The binder covers one face of a helix, and the loops beside it, on a CheY-like chemotaxis protein from Amorphus. This surface mixes valines with charged side chains, so a partner has to suit both oily and polar groups.

Target sequence: MAPFKILMCDDEAEIVEELSEFFNEHGWEVRLCHNTVDAKRLLVEGPRPDLLLTDLRLDDRDGTSLIAFAQALPKEMRPQLHAIMTGYVIEDTTADDLGADVLYLKPVDPVALLNDVERRLAI

Starting minibinder, 69 residues: SEEEMQRARIYLELIKEAVLQIAEANGLEGGVESEEEIKKIIEEAVAGMNVEELKTLLDELIEEVDALQ

The predicted pose of the binder on its target:
Amino acid sequence: MAPFKILMCDDEAEIVEELSEFFNEHGWEVRLCHNTVDAKRLLVEGPRPDLLLTDLRLDDRDGTSLIAFAQALPKEMRPQLHAIMTGYVIEDTTADDLGADVLYLKPVDPVALLNDVERRLAI
Amino acid sequence: SEEEMQRARIYLELIKEAVLQIAEANGLEGGVESEEEIKKIIEEAVAGMNVEELKTLLDELIEEVDALQ
């Protein structure tokens, strides 16, 4: 079975490198990016990720523009699962309000995150 | 080809986005009118570039965007 692929987008390099290593150790193919322009380019060039995981505030812009871009891609290029990581939640804001499938509050427990995304991708 | 034209359009849009981020980081405060002027300048500057030239330019701009962080 081919490994799951994640495109992980966050400008906090040290934290995301640890999370990246955790996913990699658990058999995922990880690509990192630190800005929205690079993330959009990687989505267009492929390969198609199973999971797009992005910080809500990527490069001082909102990560929802990245999510909207990804959701507008043709099906064969579009991530299966769109997830947002955030350090804060505006009251009553849901993942769906932001165009994503799920929100994760920082700090993120890597084990809990991995289990949840694998459960969601199995469906 | 249709795929090359579509990719070139996407690269152009990403080039515009990258340049605007670089400009903002260098203290250029922009409104909608400023952004439209920058986008027009970019379109004129890359007029005649093929998809591979646009990709090369985009790759260079992404490196610059990364260096801002």

On the target helix, V37 and V44 lie among the basic K40 and R41 and the acidic D38 and E45, with N35 and R61 in nearby loops. The binder meets them with its helices 1 and 3. Each mutant is compared with the parent, the best design so far. All structures and binding outcomes here are computed predictions, and none comes from an experiment.

What happens with R7Y, L14Y and I62D? On helix 1, R7 grazes target V44 and E45, and L14 rests on target K40 and R41. On helix 3, I62 sits against target V37, D38 and R41.

Result: Computed binding goes down sharply, and the mutant cannot be placed reliably. Putting aspartate beside target D38 may trade nonpolar packing for repulsion, though either tyrosine could also contribute.

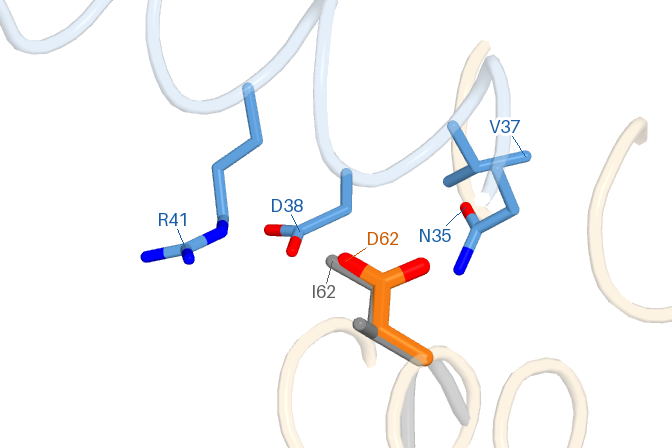
I62D laid onto the parent's pose near target V37, D38 and R41, with the old side chain gray, the new one orange and target residues blue. These views use one predicted model apiece and draw its polar contacts as dashes; a bond that most other predictions lack is treated as absent in the text.

How do E24D, K55N and D66N fare? E24 on helix 1 forms a salt bridge with target R61. On helix 3, K55 pairs with target E45 near the like-charged R41, and D66 hydrogen-bonds to target N35 near the like-charged D38.

Result: The mutant is inferior by the score. N55 hydrogen-bonds to target R41 and N66 keeps the bond to target N35, but D24 has no lasting contact. Losing the salt bridges probably outweighs any relief from repulsion.

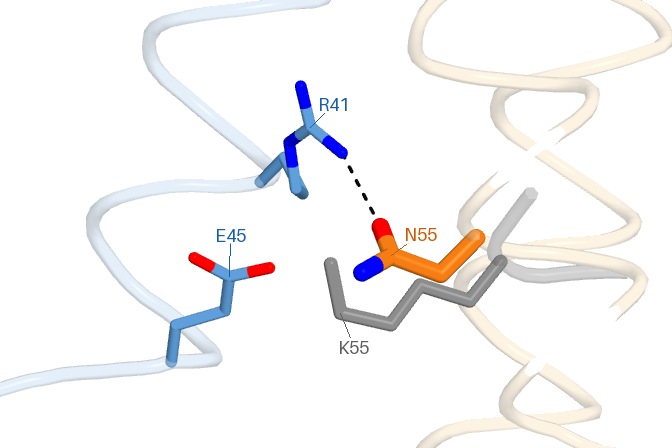
K55N beside target R41 and E45.

What about A18Q, Q21R and D59K? On helix 1, A18 touches target V37 and Q21 hydrogen-bonds to target T36. Binder D59, on helix 3, pairs with target R41.

Result: The calculation strongly disfavors this mutant and finds no dependable bound arrangement. Lysine may repel target R41, and glutamine may crowd the space alanine fills.

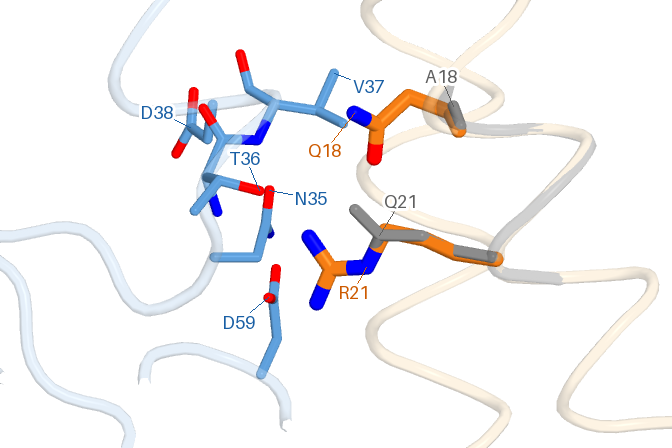
Q21R and A18Q on the parent's pose, near target T36 and V37.

What follows from R7M, I10S and L14Q, all on helix 1? R7 only brushes the target, while I10 leans on target V44 and L14 on target K40 and R41.

Result: Binding is predicted to be much weaker, with the binder's position uncertain. Lysine and arginine have hydrocarbon stems that suit leucine, just as valine suits isoleucine, so the polar replacements plausibly remove useful packing.

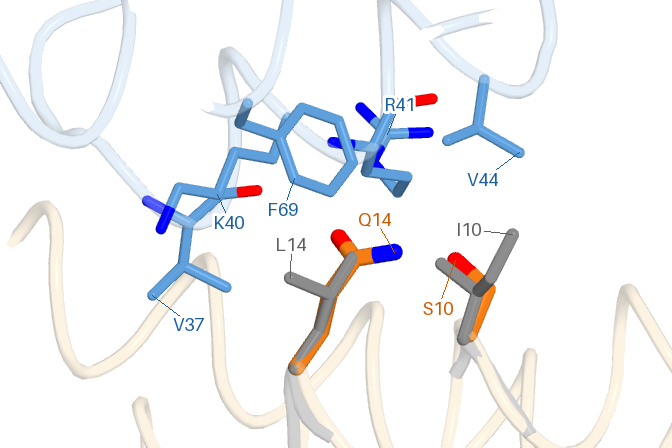
L14Q and I10S on the parent's pose, near target K40, R41 and V44.

How does helix 3 respond to K55W, L58Y and I62K? K55 pairs with target E45, L58 lies against target R41, and I62 covers target V37, D38 and R41.

Result: This mutant is far inferior by the score, and its contacts cannot be read with confidence. Added bulk and a new positive charge around target R41 are possible causes.

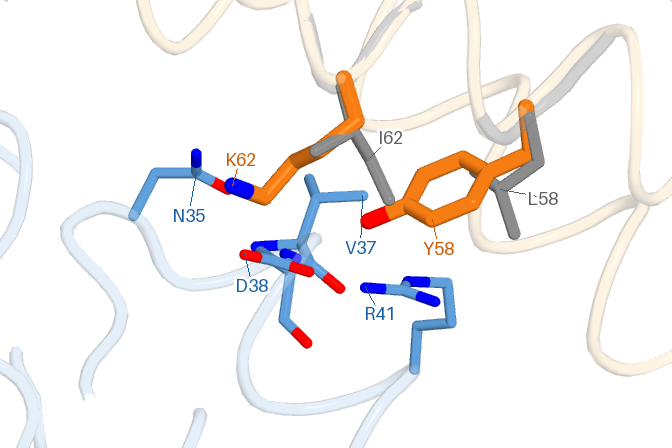
I62K and L58Y on the parent's pose, near target V37, D38 and R41.

What do L14F, E17D and Q69F bring? L14 contacts target K40 and R41, while E17 on helix 1 touches target V37 and pairs with K40. The binder's terminal Q69 hydrogen-bonds to the backbone of target H34 and touches target D59.

Result: Computed binding drops steeply, leaving no trustworthy pose. A rigid ring may fit poorly at position 14, but its effect is not isolated.

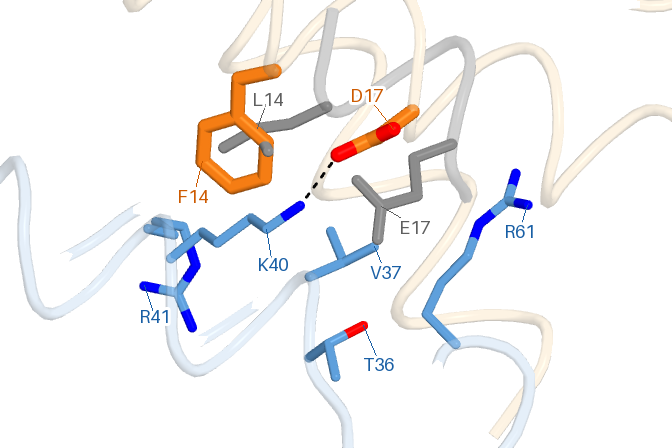
L14F and E17D near target V37, K40 and R41.

What if E17D comes with E24P and Q69V? E17 and E24 form salt bridges with target K40 and R61 respectively, and Q69 meets target H34 and D59.

Result: The mutant is predicted to bind more weakly. D17 keeps target V37 and K40 and also pairs with R61, while P24 and V69 lose steady contact. Those losses, or proline's disturbance of a helix, may account for the decline.

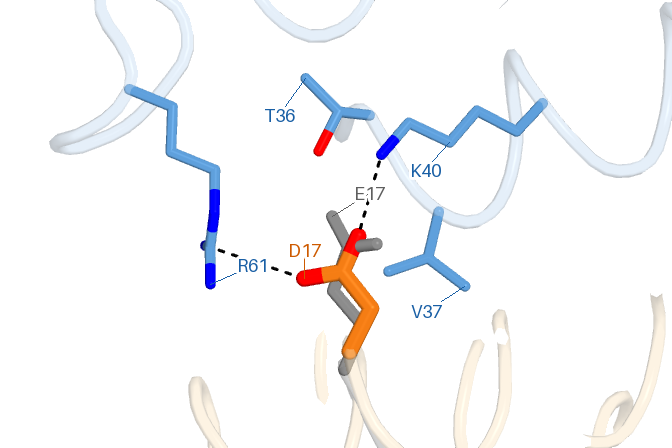
E17D with target V37, K40 and R61.

Where do L14I, A18E and Q21A lead? L14 rests on target K40 and R41, A18 touches target V37, and Q21 bonds to target T36.

Result: The calculation heavily disfavors them. I14 contacts target K40 and F69, E18 keeps target V37 and pairs with R61, and A21 grazes target R61. Binder Y11 loses its hydrogen bond to target E45, and binder E24 its salt bridge. Helix 1 seems to shift, at a cost the new contacts do not repay.

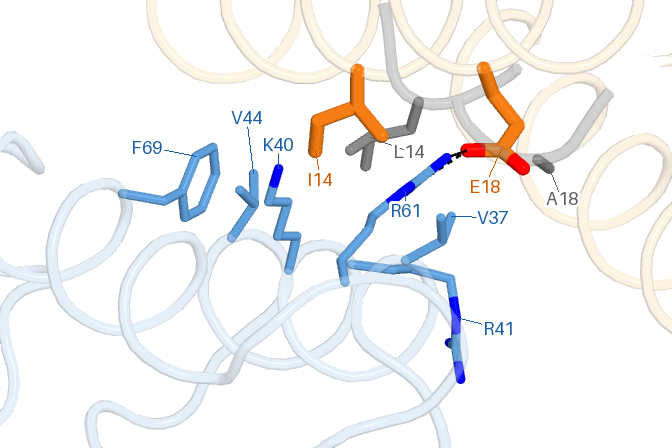
L14I and A18E among target V37, K40, R41, R61 and F69.

What is the effect of E17W, D59N and D66A? These binder acids engage target K40, R41 and N35, respectively.

Result: Predicted binding is far weaker, and no reliable complex emerges. Giving up salt bridges and a hydrogen bond together, while adding a bulky tryptophan, is probably too much.

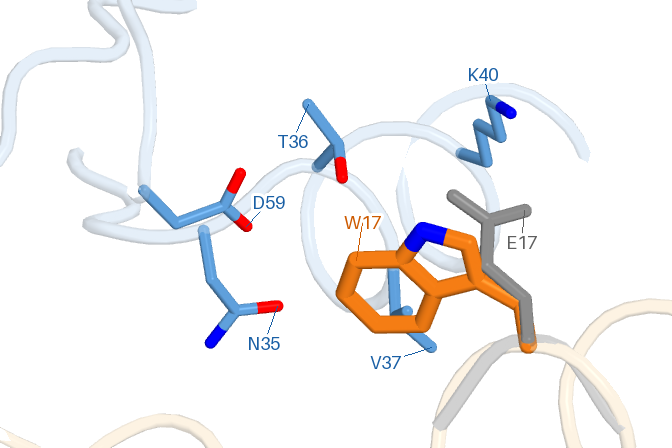
E17W on the parent's pose, near target V37 and K40.

How do R7E, A18S and I62T compare with the parent? R7 skims target V44 and E45, A18 meets target V37, and I62 spans target V37, D38 and R41.

Result: By the score the mutant is greatly inferior, with its placement unresolved. Serine and threonine bring hydroxyl groups toward the nonpolar target V37, where they may lack hydrogen-bond partners.

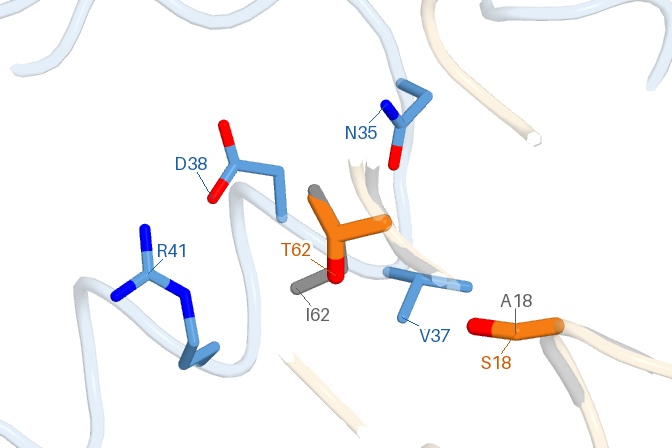
I62T and A18S on the parent's pose, near target V37, D38 and R41.

What comes of A18V, Q21K and K55R? The original residues contact target V37, T36 and E45, respectively, with K55 also near target R41.

Result: Computed binding goes down a long way, and the model offers no convincing pose. Position 18 may have little spare room, and K21 adds positive charge near a basic stretch of the target.

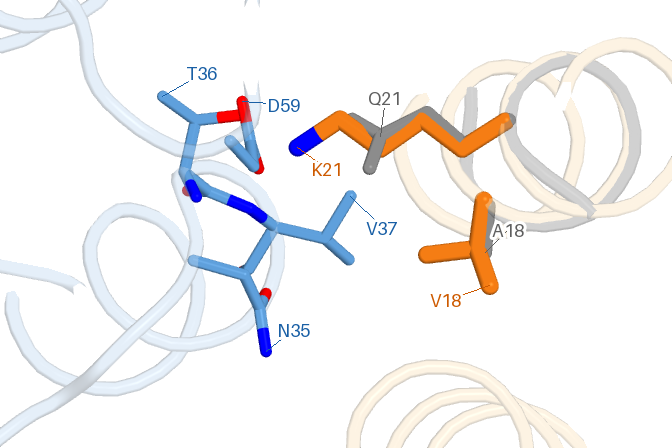
Q21K and A18V on the parent's pose, near target T36 and V37.

And K55R together with L14W and L58Y? K55 pairs with target E45, both leucines rest against target R41, and L14 also touches target K40.

Result: This combination is strongly disfavored by the calculation, which cannot settle where it binds. Large rings may disrupt the close fit of the leucines around target R41.

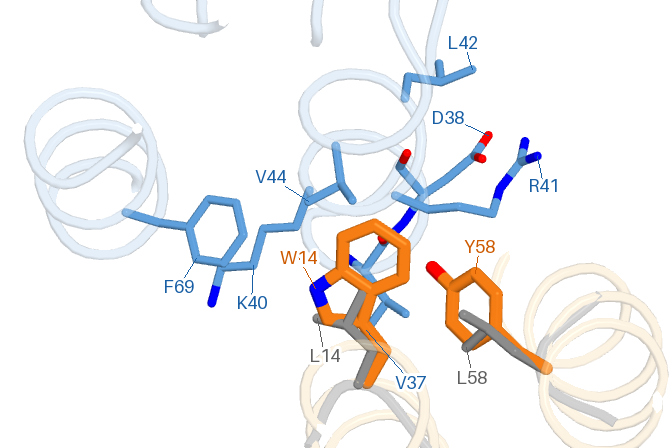
L14W and L58Y on the parent's pose, near target K40, R41 and V44.

What changes with R7N, D66N and Q69K? R7 lightly touches target V44 and E45, D66 bonds to target N35, and Q69 meets target H34 and D59.

Result: The mutant is predicted to bind more weakly. N7 grazes target V44, N66 keeps target N35, and K69 moves to target D11, bonding to its backbone. Binder E24 loses its salt bridge with target R61, which may contribute.

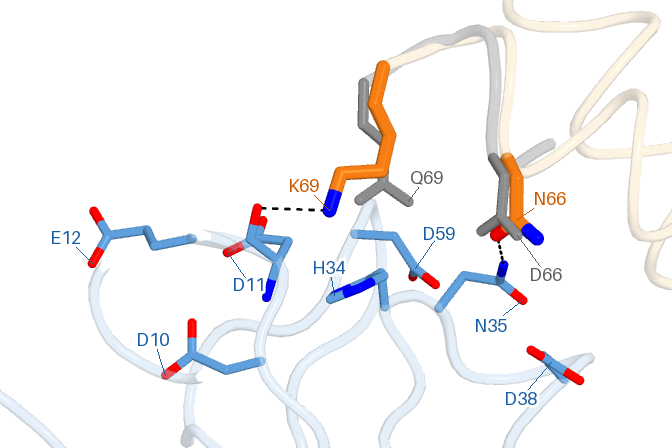
Q69K and D66N near target D11, H34, N35 and D38.

What changes with R7Y, D59H and D66N? R7 lightly touches target V44 and E45, binder D59 pairs with target R41, and D66 bonds to target N35 close to D38.

Result: The calculation favors this mutant, and it replaces the starting design as parent. Y7 reaches target M77, H59 lies against target R41 and hydrogen-bonds to E45, and N66 holds target N35 without facing D38 with a like charge. Binder Q69 also bonds to target N35, while binder E17 and A18 leave target V37. New packing and less repulsion plausibly help, but no single mutation earns the credit: R7Y and D66N each also occur in disfavored mutants.

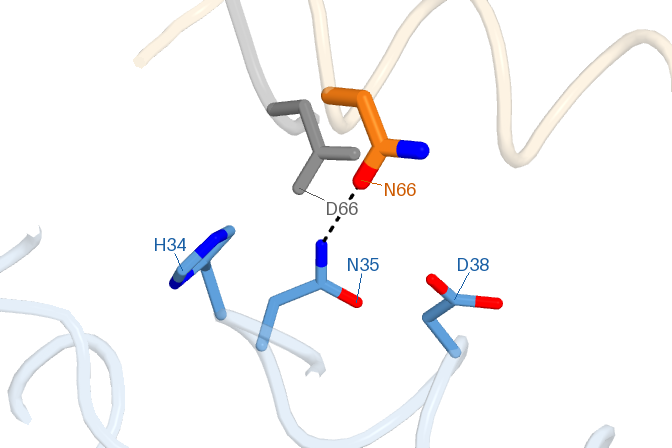
D66N beside target H34, N35 and D38.

On this parent, how do L28F, E35R and I62V perform? L28 in a binder loop and E35 on helix 2 have no stable target contact, while I62 covers target V37, D38 and R41.

Result: Computed binding goes down. F28 and R35 stay off the interface, V62 no longer reaches target V37, and binder L14 loses target R41. The shorter valine is a likely cause, although the other mutations could act through the fold.

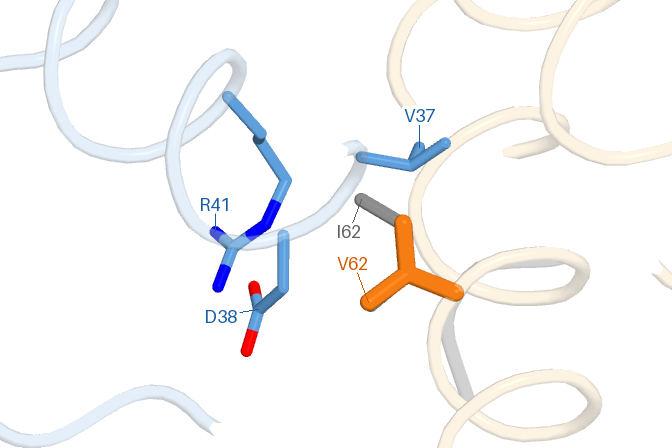
I62V against target V37, D38 and R41.

What about Q6F, Q21S and E60K? Q6 on helix 1 and E60 on helix 3 make no lasting target contact, and in this parent Q21 hydrogen-bonds to target D59.

Result: The mutant is predicted to bind more tightly and becomes the parent. F6 settles on target P74 and M77, S21 grazes target R61, and K60 stays clear. The ring's fit to a nonpolar patch is an appealing explanation, but it is not tested alone.

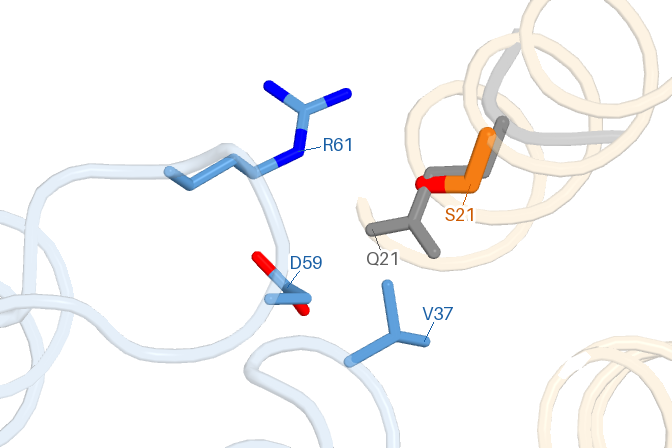
Q21S near target V37, D59 and R61.

How do I10V, L58Q and I62L turn out? I10 touches target V44, L58 touches target R41, and I62 lies across target V37, D38 and R41.

Result: The mutant is far inferior by the score and lacks a credible pose, so the parent stands. A shorter side chain at 10, a polar one at 58 and different branching at 62 may together loosen the central packing.

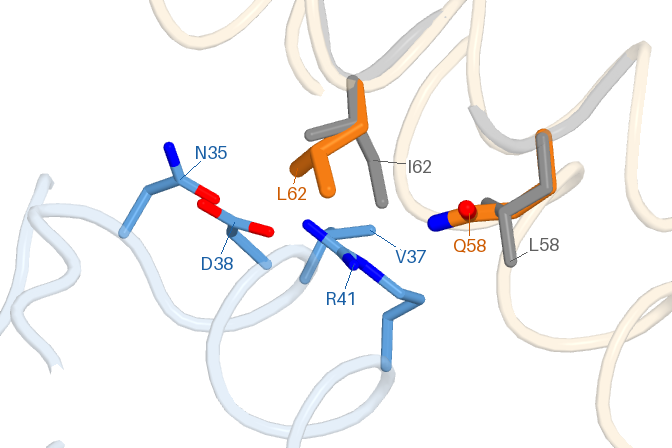
I62L and L58Q on the parent's pose, near target V37, D38 and R41.

The best design carries Q6F, R7Y, Q21S, D59H, E60K and D66N. It is predicted to bind much more tightly than the starting design, with a confidently modelled interface.

Final sequence: SEEEMFYARIYLELIKEAVLSIAEANGLEGGVESEEEIKKIIEEAVAGMNVEELKTLLHKLIEEVNALQ

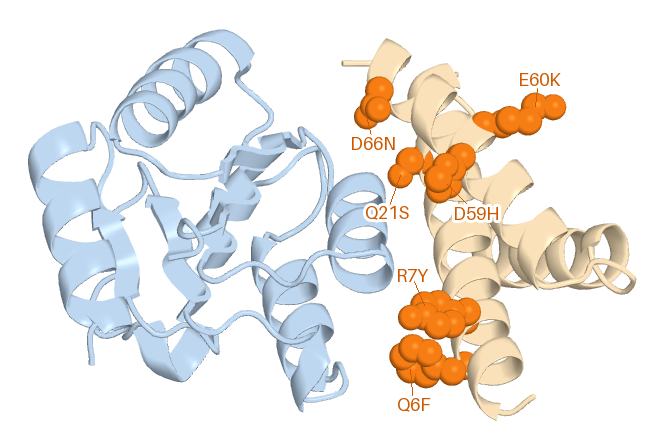
The final complex, with the target pale blue, the binder pale orange and side chains that differ from the start as orange spheres.

For this target, the predictions favor an aliphatic center on the binder: I10 against target V44, L14 against target K40 and R41, L58 against target R41, and I62 across target V37, D38 and R41. At one end they favor aromatic rings, with F6 on target P74 and M77, and Y7 on target V44 in the final model. Around the center they favor matched polar groups: E17 pairing with target K40, Y11 and H59 hydrogen-bonding to target E45, and a neutral N66 bonding to target N35.

Because the mutations come in groups, the warnings for individual positions are inferences. Every mutant that alters binder I10, L14, A18, L58 or I62 is disfavored, even when the replacement is similar. The predictions therefore favor keeping those shapes, with alanine at 18, and avoiding rings, charges or polar groups in their place.